# Reading a Helix End: A Nanobody against a Sigma-70-like Domain

## The site and the starting nanobody

The most distinctive residue of this site is a glutamate near the end of a helix, a negative charge with a leucine on one side and a loop glycine on the other. It belongs to an RNA polymerase sigma-70 ECF-like HTH domain-containing protein from Acidobacteriota. No nanobody described here has been made or assayed; the structures and the effects on binding are all computed.

Target sequence: MRRKSAGASLDRMSAAIQHLFERLKAGDGAALGELTPTLYRELHRIASRHLRGERPNHTLQPTALVNEAYLKLLEGESREFTDRVHFLAVASRVIRQVLVDYGRARAARKRSPGVGGPAPLEASLEVKTGKGMEPLELIELDAAMQALAAENETMARLIEMRYFGGMTAEESAEALGMSVHVARHDIRFAQAWLRRRLSR

Starting nanobody: QVQLQESGGGLVQAGGSLRLSCAASGRTSGLARMAWFRQTPGKEREFVAAIRWSNGNTLYADSVKGRLTISRGNAKNTVSLQMNVLKPDDTAVYYCAALVKEDKGPRVYWGQGTQVTVSS

Numbering runs sequentially along each chain. The glutamate is the target's Glu75, and its neighbours are Leu74 and Gly76. In the starting model, the binder's Lys101, in CDR3, forms a salt bridge with Glu75. Arg33, in CDR1, hydrogen-bonds through its side chain to the backbone of Leu74. Leu59, in CDR2, rests against Tyr70 and Leu74, while Leu99, in CDR3, lies against Lys72 and Glu75. Framework residues Phe37, Phe47 and Trp110, with Val108 of CDR3, cover a neighbouring patch that includes the target's Tyr40, Asn67, Glu68 and Leu71.

## Three loops around Leu74

Trial 1 combines Arg33Gly, Leu59Tyr and Leu99Tyr, one substitution in each CDR. It is predicted to impair binding severely, and the starting design remains the incumbent. The old side chains hold Leu74 from two loops and Lys72 and Glu75 from the third; the new model gives no reliable placement for their replacements. Glycine has no side chain to replace arginine's hydrogen bond, which may contribute, but the three changes cannot be separated.

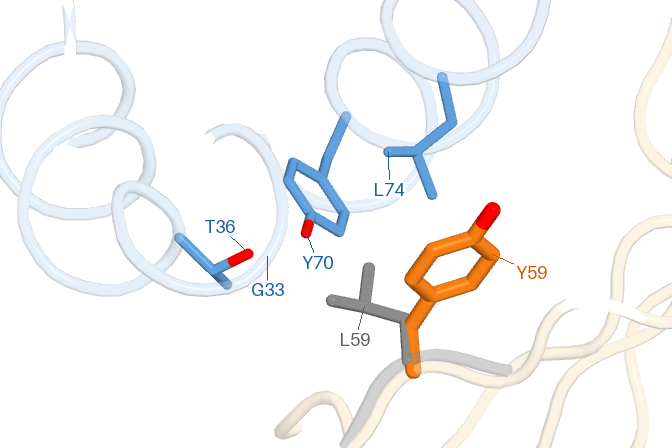
Close-up of Leu59Tyr laid onto the earlier design's pose, with the old side chain gray, the new one orange and the target's Gly33, Thr36, Tyr70 and Leu74 blue. Only one of the repeated predictions is pictured each time, with dashes for its possible hydrogen bonds; some don't hold up in repeat predictions, and the text doesn't count them.

Trial 2 pairs Arg33Tyr with Leu99Lys. This variant comes out far behind the incumbent in the prediction, so nothing is carried forward. Arg33 had bonded to Leu74's backbone, and Leu99 had touched Lys72 and Glu75. Lysine at 99 brings a positive charge towards the target's own Lys72, a plausible source of repulsion, although Glu75 is also near and the model settles on no dependable pose.

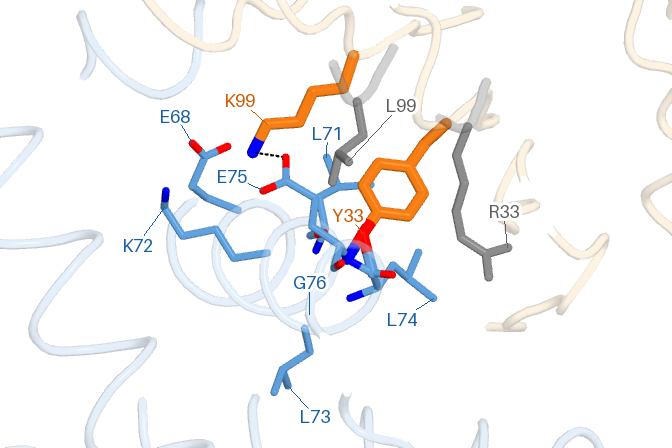
Close-up of Arg33Tyr and Leu99Lys near the target's Glu68, Leu71, Lys72, Leu73, Leu74, Glu75 and Gly76.

Trial 3 introduces Ala35Tyr in CDR1 with Leu99Met and Lys101Asn in CDR3. It is expected to be a much weaker binder, and the starting design stays in place. Ala35 makes only slight contact with the target's Leu71, whereas Lys101 carries the salt bridge to Glu75. Asparagine is neutral and cannot keep that charge pairing, a likely part of the loss; tyrosine's added bulk may be another.

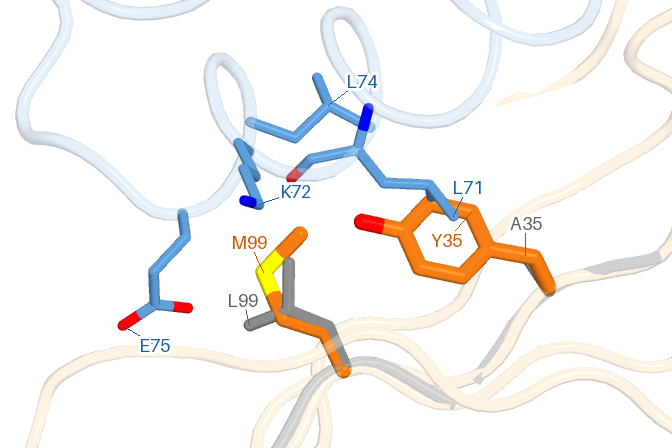
Close-up of Ala35Tyr and Leu99Met laid onto the earlier design's pose, beside the target's Leu71, Lys72, Leu74 and Glu75.

## CDR2 and the small residue of CDR1

Trial 4 joins Asn57Ala and Leu59Ile, both in CDR2, with Arg107Lys in CDR3. It is predicted to improve binding and becomes the new incumbent. Residues 57 and 107 have no steady contact with the target before or after. The visible change is at 59, where isoleucine keeps Leu74 but exchanges Tyr70 for Leu32. Isoleucine probably suits this greasy surface, though the contacts do not show how the gain divides among the three.

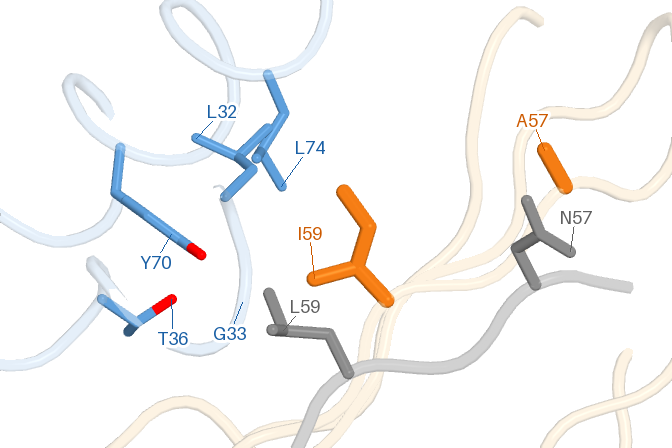
Close-up of Asn57Ala and Leu59Ile with the target's Leu32, Gly33, Thr36, Tyr70 and Leu74.

Trial 5 makes two substitutions, Ala35Trp in CDR1 and Lys104Glu in CDR3. Affinity is expected to fall sharply, and the incumbent is unchanged. Before the swap, Ala35 grazes the target's Leu71 and Lys104 grazes the target's Arg104; afterwards no trustworthy arrangement remains. Tryptophan is far larger than alanine and may not fit where so small a residue sat. A glutamate near Arg104 should not in itself be unwelcome, so the contacts leave its share open.

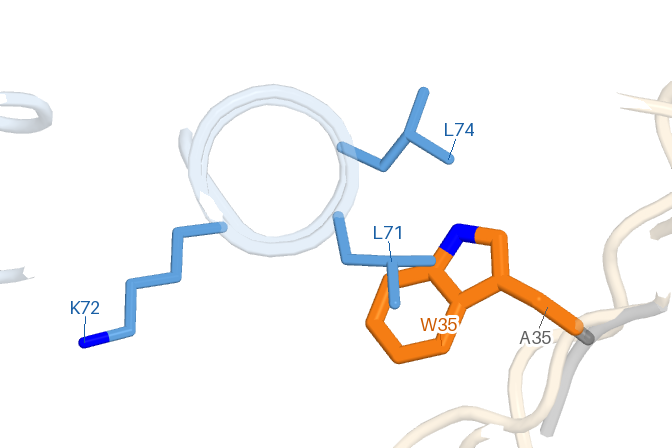
Close-up of Ala35Trp laid onto the earlier design's pose, with the target's Leu71, Lys72 and Leu74.

## Basic residues facing Glu75

Trial 6 replaces two basic residues, through Arg33Leu and Lys101Phe. The pair is predicted to bind far worse than the incumbent, which is retained. In that incumbent both Arg33 and Lys101 form salt bridges with Glu75, and Arg33 also bonds to Leu74's backbone. Leucine and phenylalanine are uncharged, so both pairings disappear together, which probably explains much of the result.

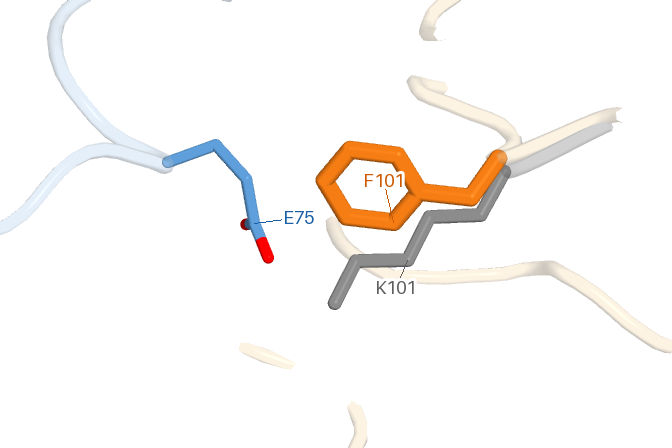
Close-up of Lys101Phe laid onto the earlier design's pose, facing the target's Glu75.

Trial 7 tests Arg52Ser in CDR2 alongside Lys101Tyr in CDR3. Again the prediction is a large loss of binding, and the incumbent stands. Arg52 and Lys101 each pair with Glu75 in the earlier model, and neither serine nor tyrosine carries the positive charge needed to do so. That shared loss is the simplest reading, but it does not say which position matters more.

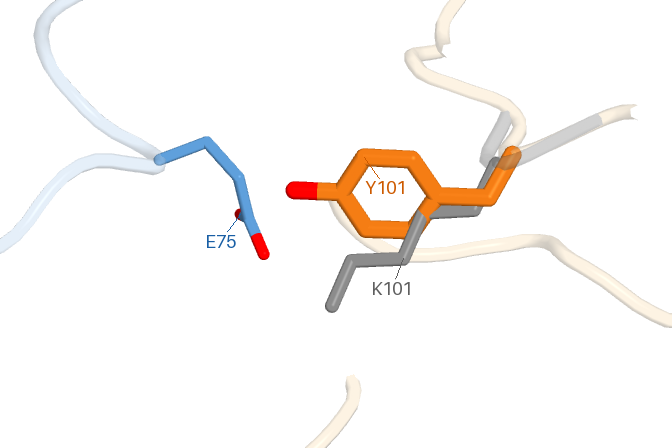
Close-up of Lys101Tyr laid onto the earlier design's pose, beside the target's Glu75.

Trial 8 couples Arg33Ala with Lys101Arg. This design comes out ahead in the prediction and takes over as the incumbent. Ala33 gives up the bond to Leu74 and the salt bridge to Glu75, and has no steady contact of its own. Arg101 keeps both the packing and the salt bridge that Lys101 had, while the unchanged Arg52 gains a hydrogen bond to the target's Ser78. One inference is that a positive charge at 101 can serve Glu75 without a second at 33.

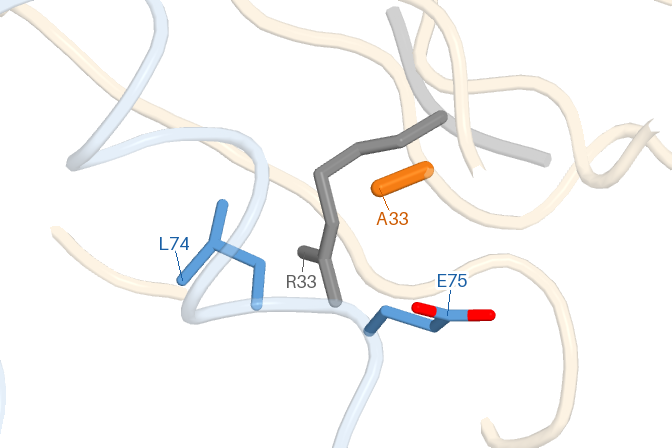
Close-up of Arg33Ala with the target's Leu74 and Glu75.

## CDR3 along Lys72 and Glu75

Trial 9 places isoleucine at two CDR3 positions, Leu99Ile and Arg101Ile. It is expected to reduce affinity greatly, leaving the incumbent as it was. Leu99 had covered Lys72 and Glu75, and Arg101 had paired with Glu75. Isoleucine resembles leucine in size and greasiness but cannot replace arginine's charge, so the change at 101 looks the likelier cause, though this trial does not isolate it.

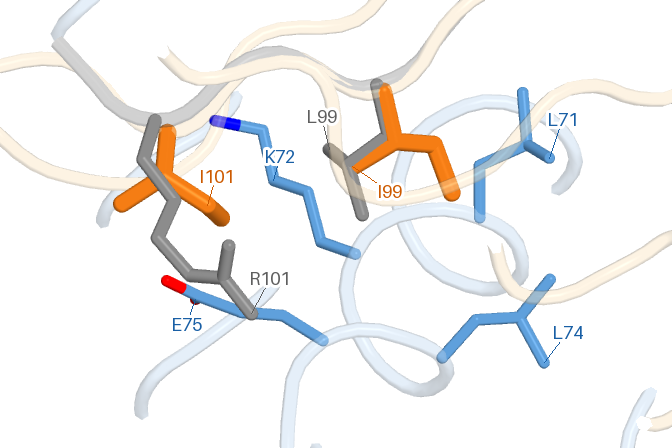
Close-up of Leu99Ile and Arg101Ile laid onto the earlier design's pose, with the target's Leu71, Lys72, Leu74 and Glu75.

Trial 10 sets Arg52Lys beside Arg101Ile. The combination is predicted to bind much worse, and the incumbent persists. Arg52 had a hydrogen bond to Ser78, and Arg101 its salt bridge to Glu75. Lysine preserves the charge at 52, whereas isoleucine removes it at 101; the second change is therefore the more probable source of trouble.

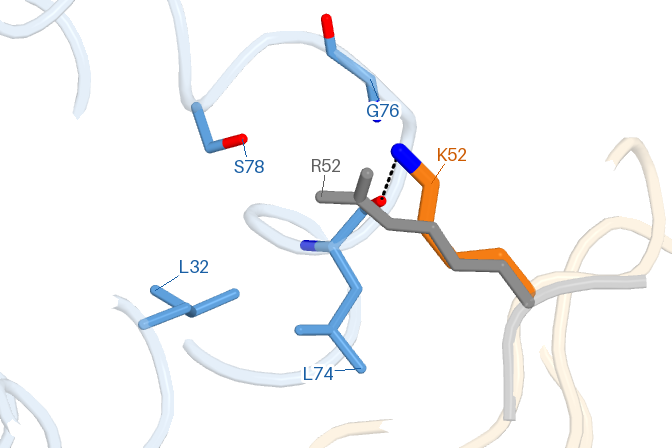
Close-up of Arg52Lys near the target's Leu32, Leu74, Gly76 and Ser78.

Trial 11 brings together Ala35Ser, Arg101Glu and Lys104Tyr. Predicted binding drops heavily, and the incumbent is kept. At 101 the substitution reverses the charge, setting a glutamate where an arginine had paired with Glu75. Repulsion between like charges is a reasonable explanation, while the slight earlier contacts of Ala35 and Lys104 say little about their part.

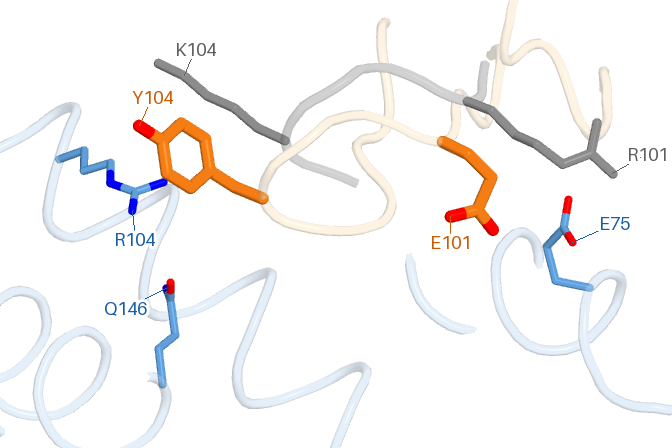
Close-up of Arg101Glu and Lys104Tyr with the target's Glu75, Arg104 and Gln146.

Trial 12 alters three CDR3 residues through Leu99Tyr, Lys104Gly and Pro106Asn. It falls far behind the incumbent in the prediction and is set aside. Leu99 had touched Lys72 and Glu75; Pro106 had lain against Glu75 and bonded to Lys72 through its own backbone. Replacing proline and adding a glycine may loosen the loop, but no single change can be blamed.

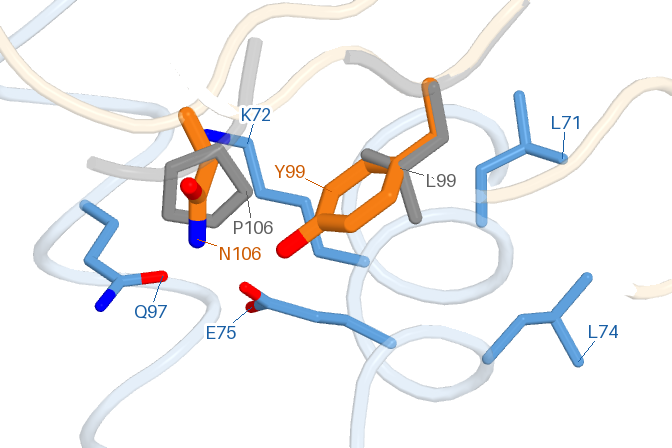
Close-up of Leu99Tyr and Pro106Asn laid onto the earlier design's pose, with the target's Leu71, Lys72, Leu74, Glu75 and Gln97.

## CDR2 and CDR3 together

Trial 13 joins Ile59Asn in CDR2 to Arg101Thr in CDR3. It is predicted to be a far weaker binder, so the incumbent continues. Here the nanobody adopts a different pose: Asn59 hydrogen-bonds to Glu75 instead of covering Leu32 and Leu74, and Thr101 bonds to the target's Asn67. These polar contacts apparently do not make up for the lost greasy packing and salt bridge.

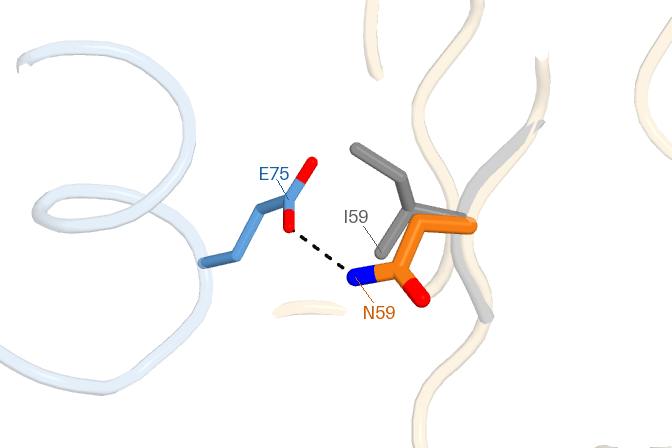
Close-up of Ile59Asn near the target's Glu75, with the old binder laid onto the new pose.

Trial 14 combines Leu99Ile with Arg101Asn. It is predicted to impair binding, plainly but less drastically than the trial before, and the incumbent holds. Ile99 still touches Glu75 but trades Lys72 for Leu71. Asn101 stays against Glu75 and forms a hydrogen bond, yet, being neutral, it loses the salt bridge, a probable reason for the decline.

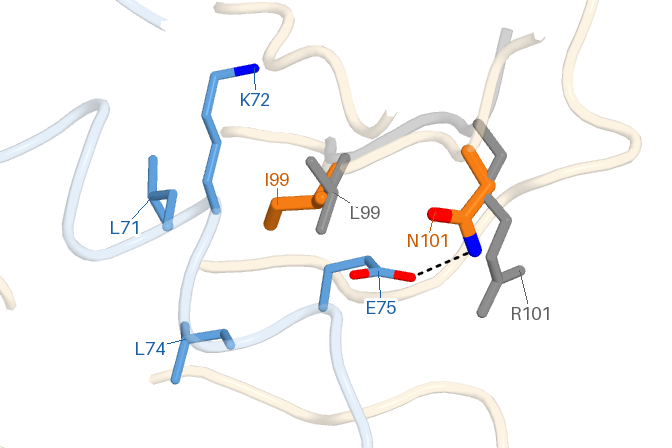
Close-up of Leu99Ile and Arg101Asn with the target's Leu71, Lys72, Leu74 and Glu75.

Trial 15 consists of Ala50Asp in CDR2 and Arg101Tyr in CDR3. A steep fall in affinity is expected, and the incumbent is not displaced. Ala50 had only brushed Leu74, while Arg101 had held Glu75. Tyrosine lacks arginine's charge, and aspartate adds a negative one close to greasy Leu74; either could hurt, and the model offers no firm pose to decide between them.

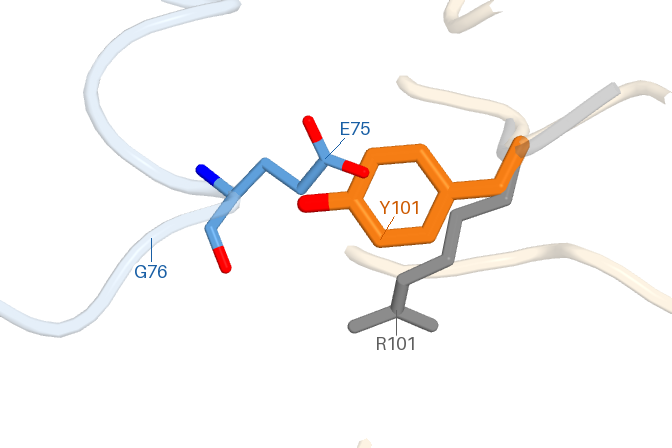
Close-up of Arg101Tyr laid onto the earlier design's pose, with the target's Glu75 and Gly76.

Trial 16 changes CDR2 twice, with Arg52Lys and Ala57Leu. It is predicted to enhance binding and replaces the incumbent. Lys52 gives up Arg52's bond to Ser78 and instead hydrogen-bonds to the backbone of Gly76. Leu57 reaches the target's Gly29, where Ala57 had no steady contact. The larger greasy side chain probably adds useful surface, though the two effects remain unseparated.

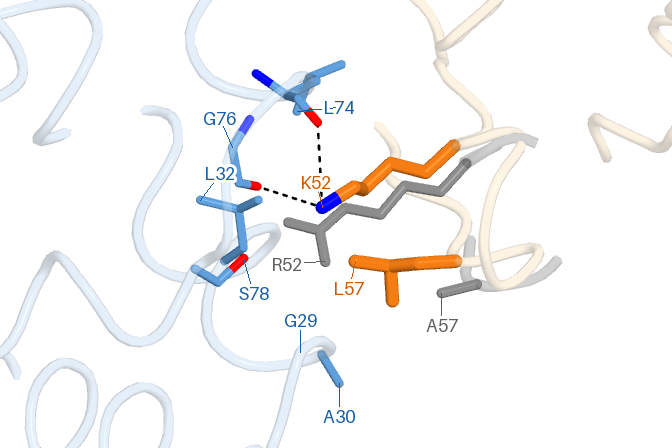
Close-up of Arg52Lys and Ala57Leu with the target's Gly29, Ala30, Leu32, Leu74, Gly76 and Ser78.

The last incumbent is the overall best, predicted to bind far better than the starting nanobody, with a confidently modelled interface.

Final design: QVQLQESGGGLVQAGGSLRLSCAASGRTSGLAAMAWFRQTPGKEREFVAAIKWSNGLTIYADSVKGRLTISRGNAKNTVSLQMNVLKPDDTAVYYCAALVREDKGPKVYWGQGTQVTVSS

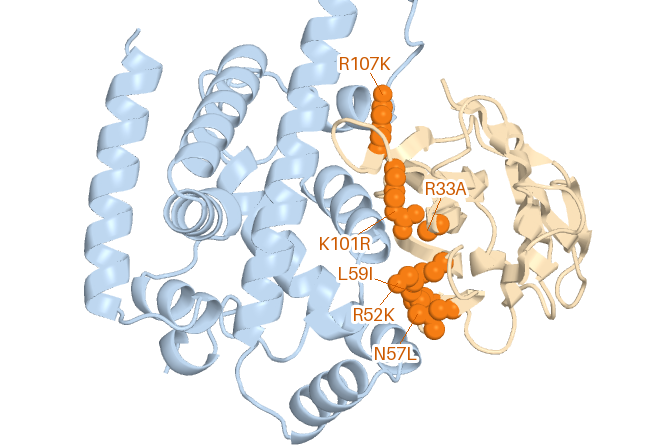
The whole final complex, with the target pale blue, the binder pale orange and the side chains that differ from the start shown as orange spheres.

## What this target wants from a binder

The predictions favor a positive charge at binder position 101, facing the target's Glu75. Lysine and arginine both serve there, whereas every neutral or acidic replacement belongs to a losing combination. Asparagine with Leu99Ile loses least severely, but even there the salt bridge is gone.

At 59, a greasy, unbranched or branched side chain of modest size suits Leu74; isoleucine also meets Leu32. Tyrosine and asparagine appear only in losing combinations. Leucine at 57 adds contact with Gly29, and lysine at 52 can reach the backbone of Gly76, although its other appearance, beside Arg101Ile, fails in the prediction.

Position 33 needs no arginine once 101 is basic: alanine suffices in the best design, where it touches Leu74. Leucine at 99 is worth keeping, since none of its replacements helps, and so are alanine at 35 and proline at 106, though companion changes cloud all three cases. The framework patch of Phe37, Phe47 and Trp110, with Val108, remains untested by substitution and is best left intact. Above all, the predictions advise against giving up the charge opposite Glu75 for a greasy or merely polar contact.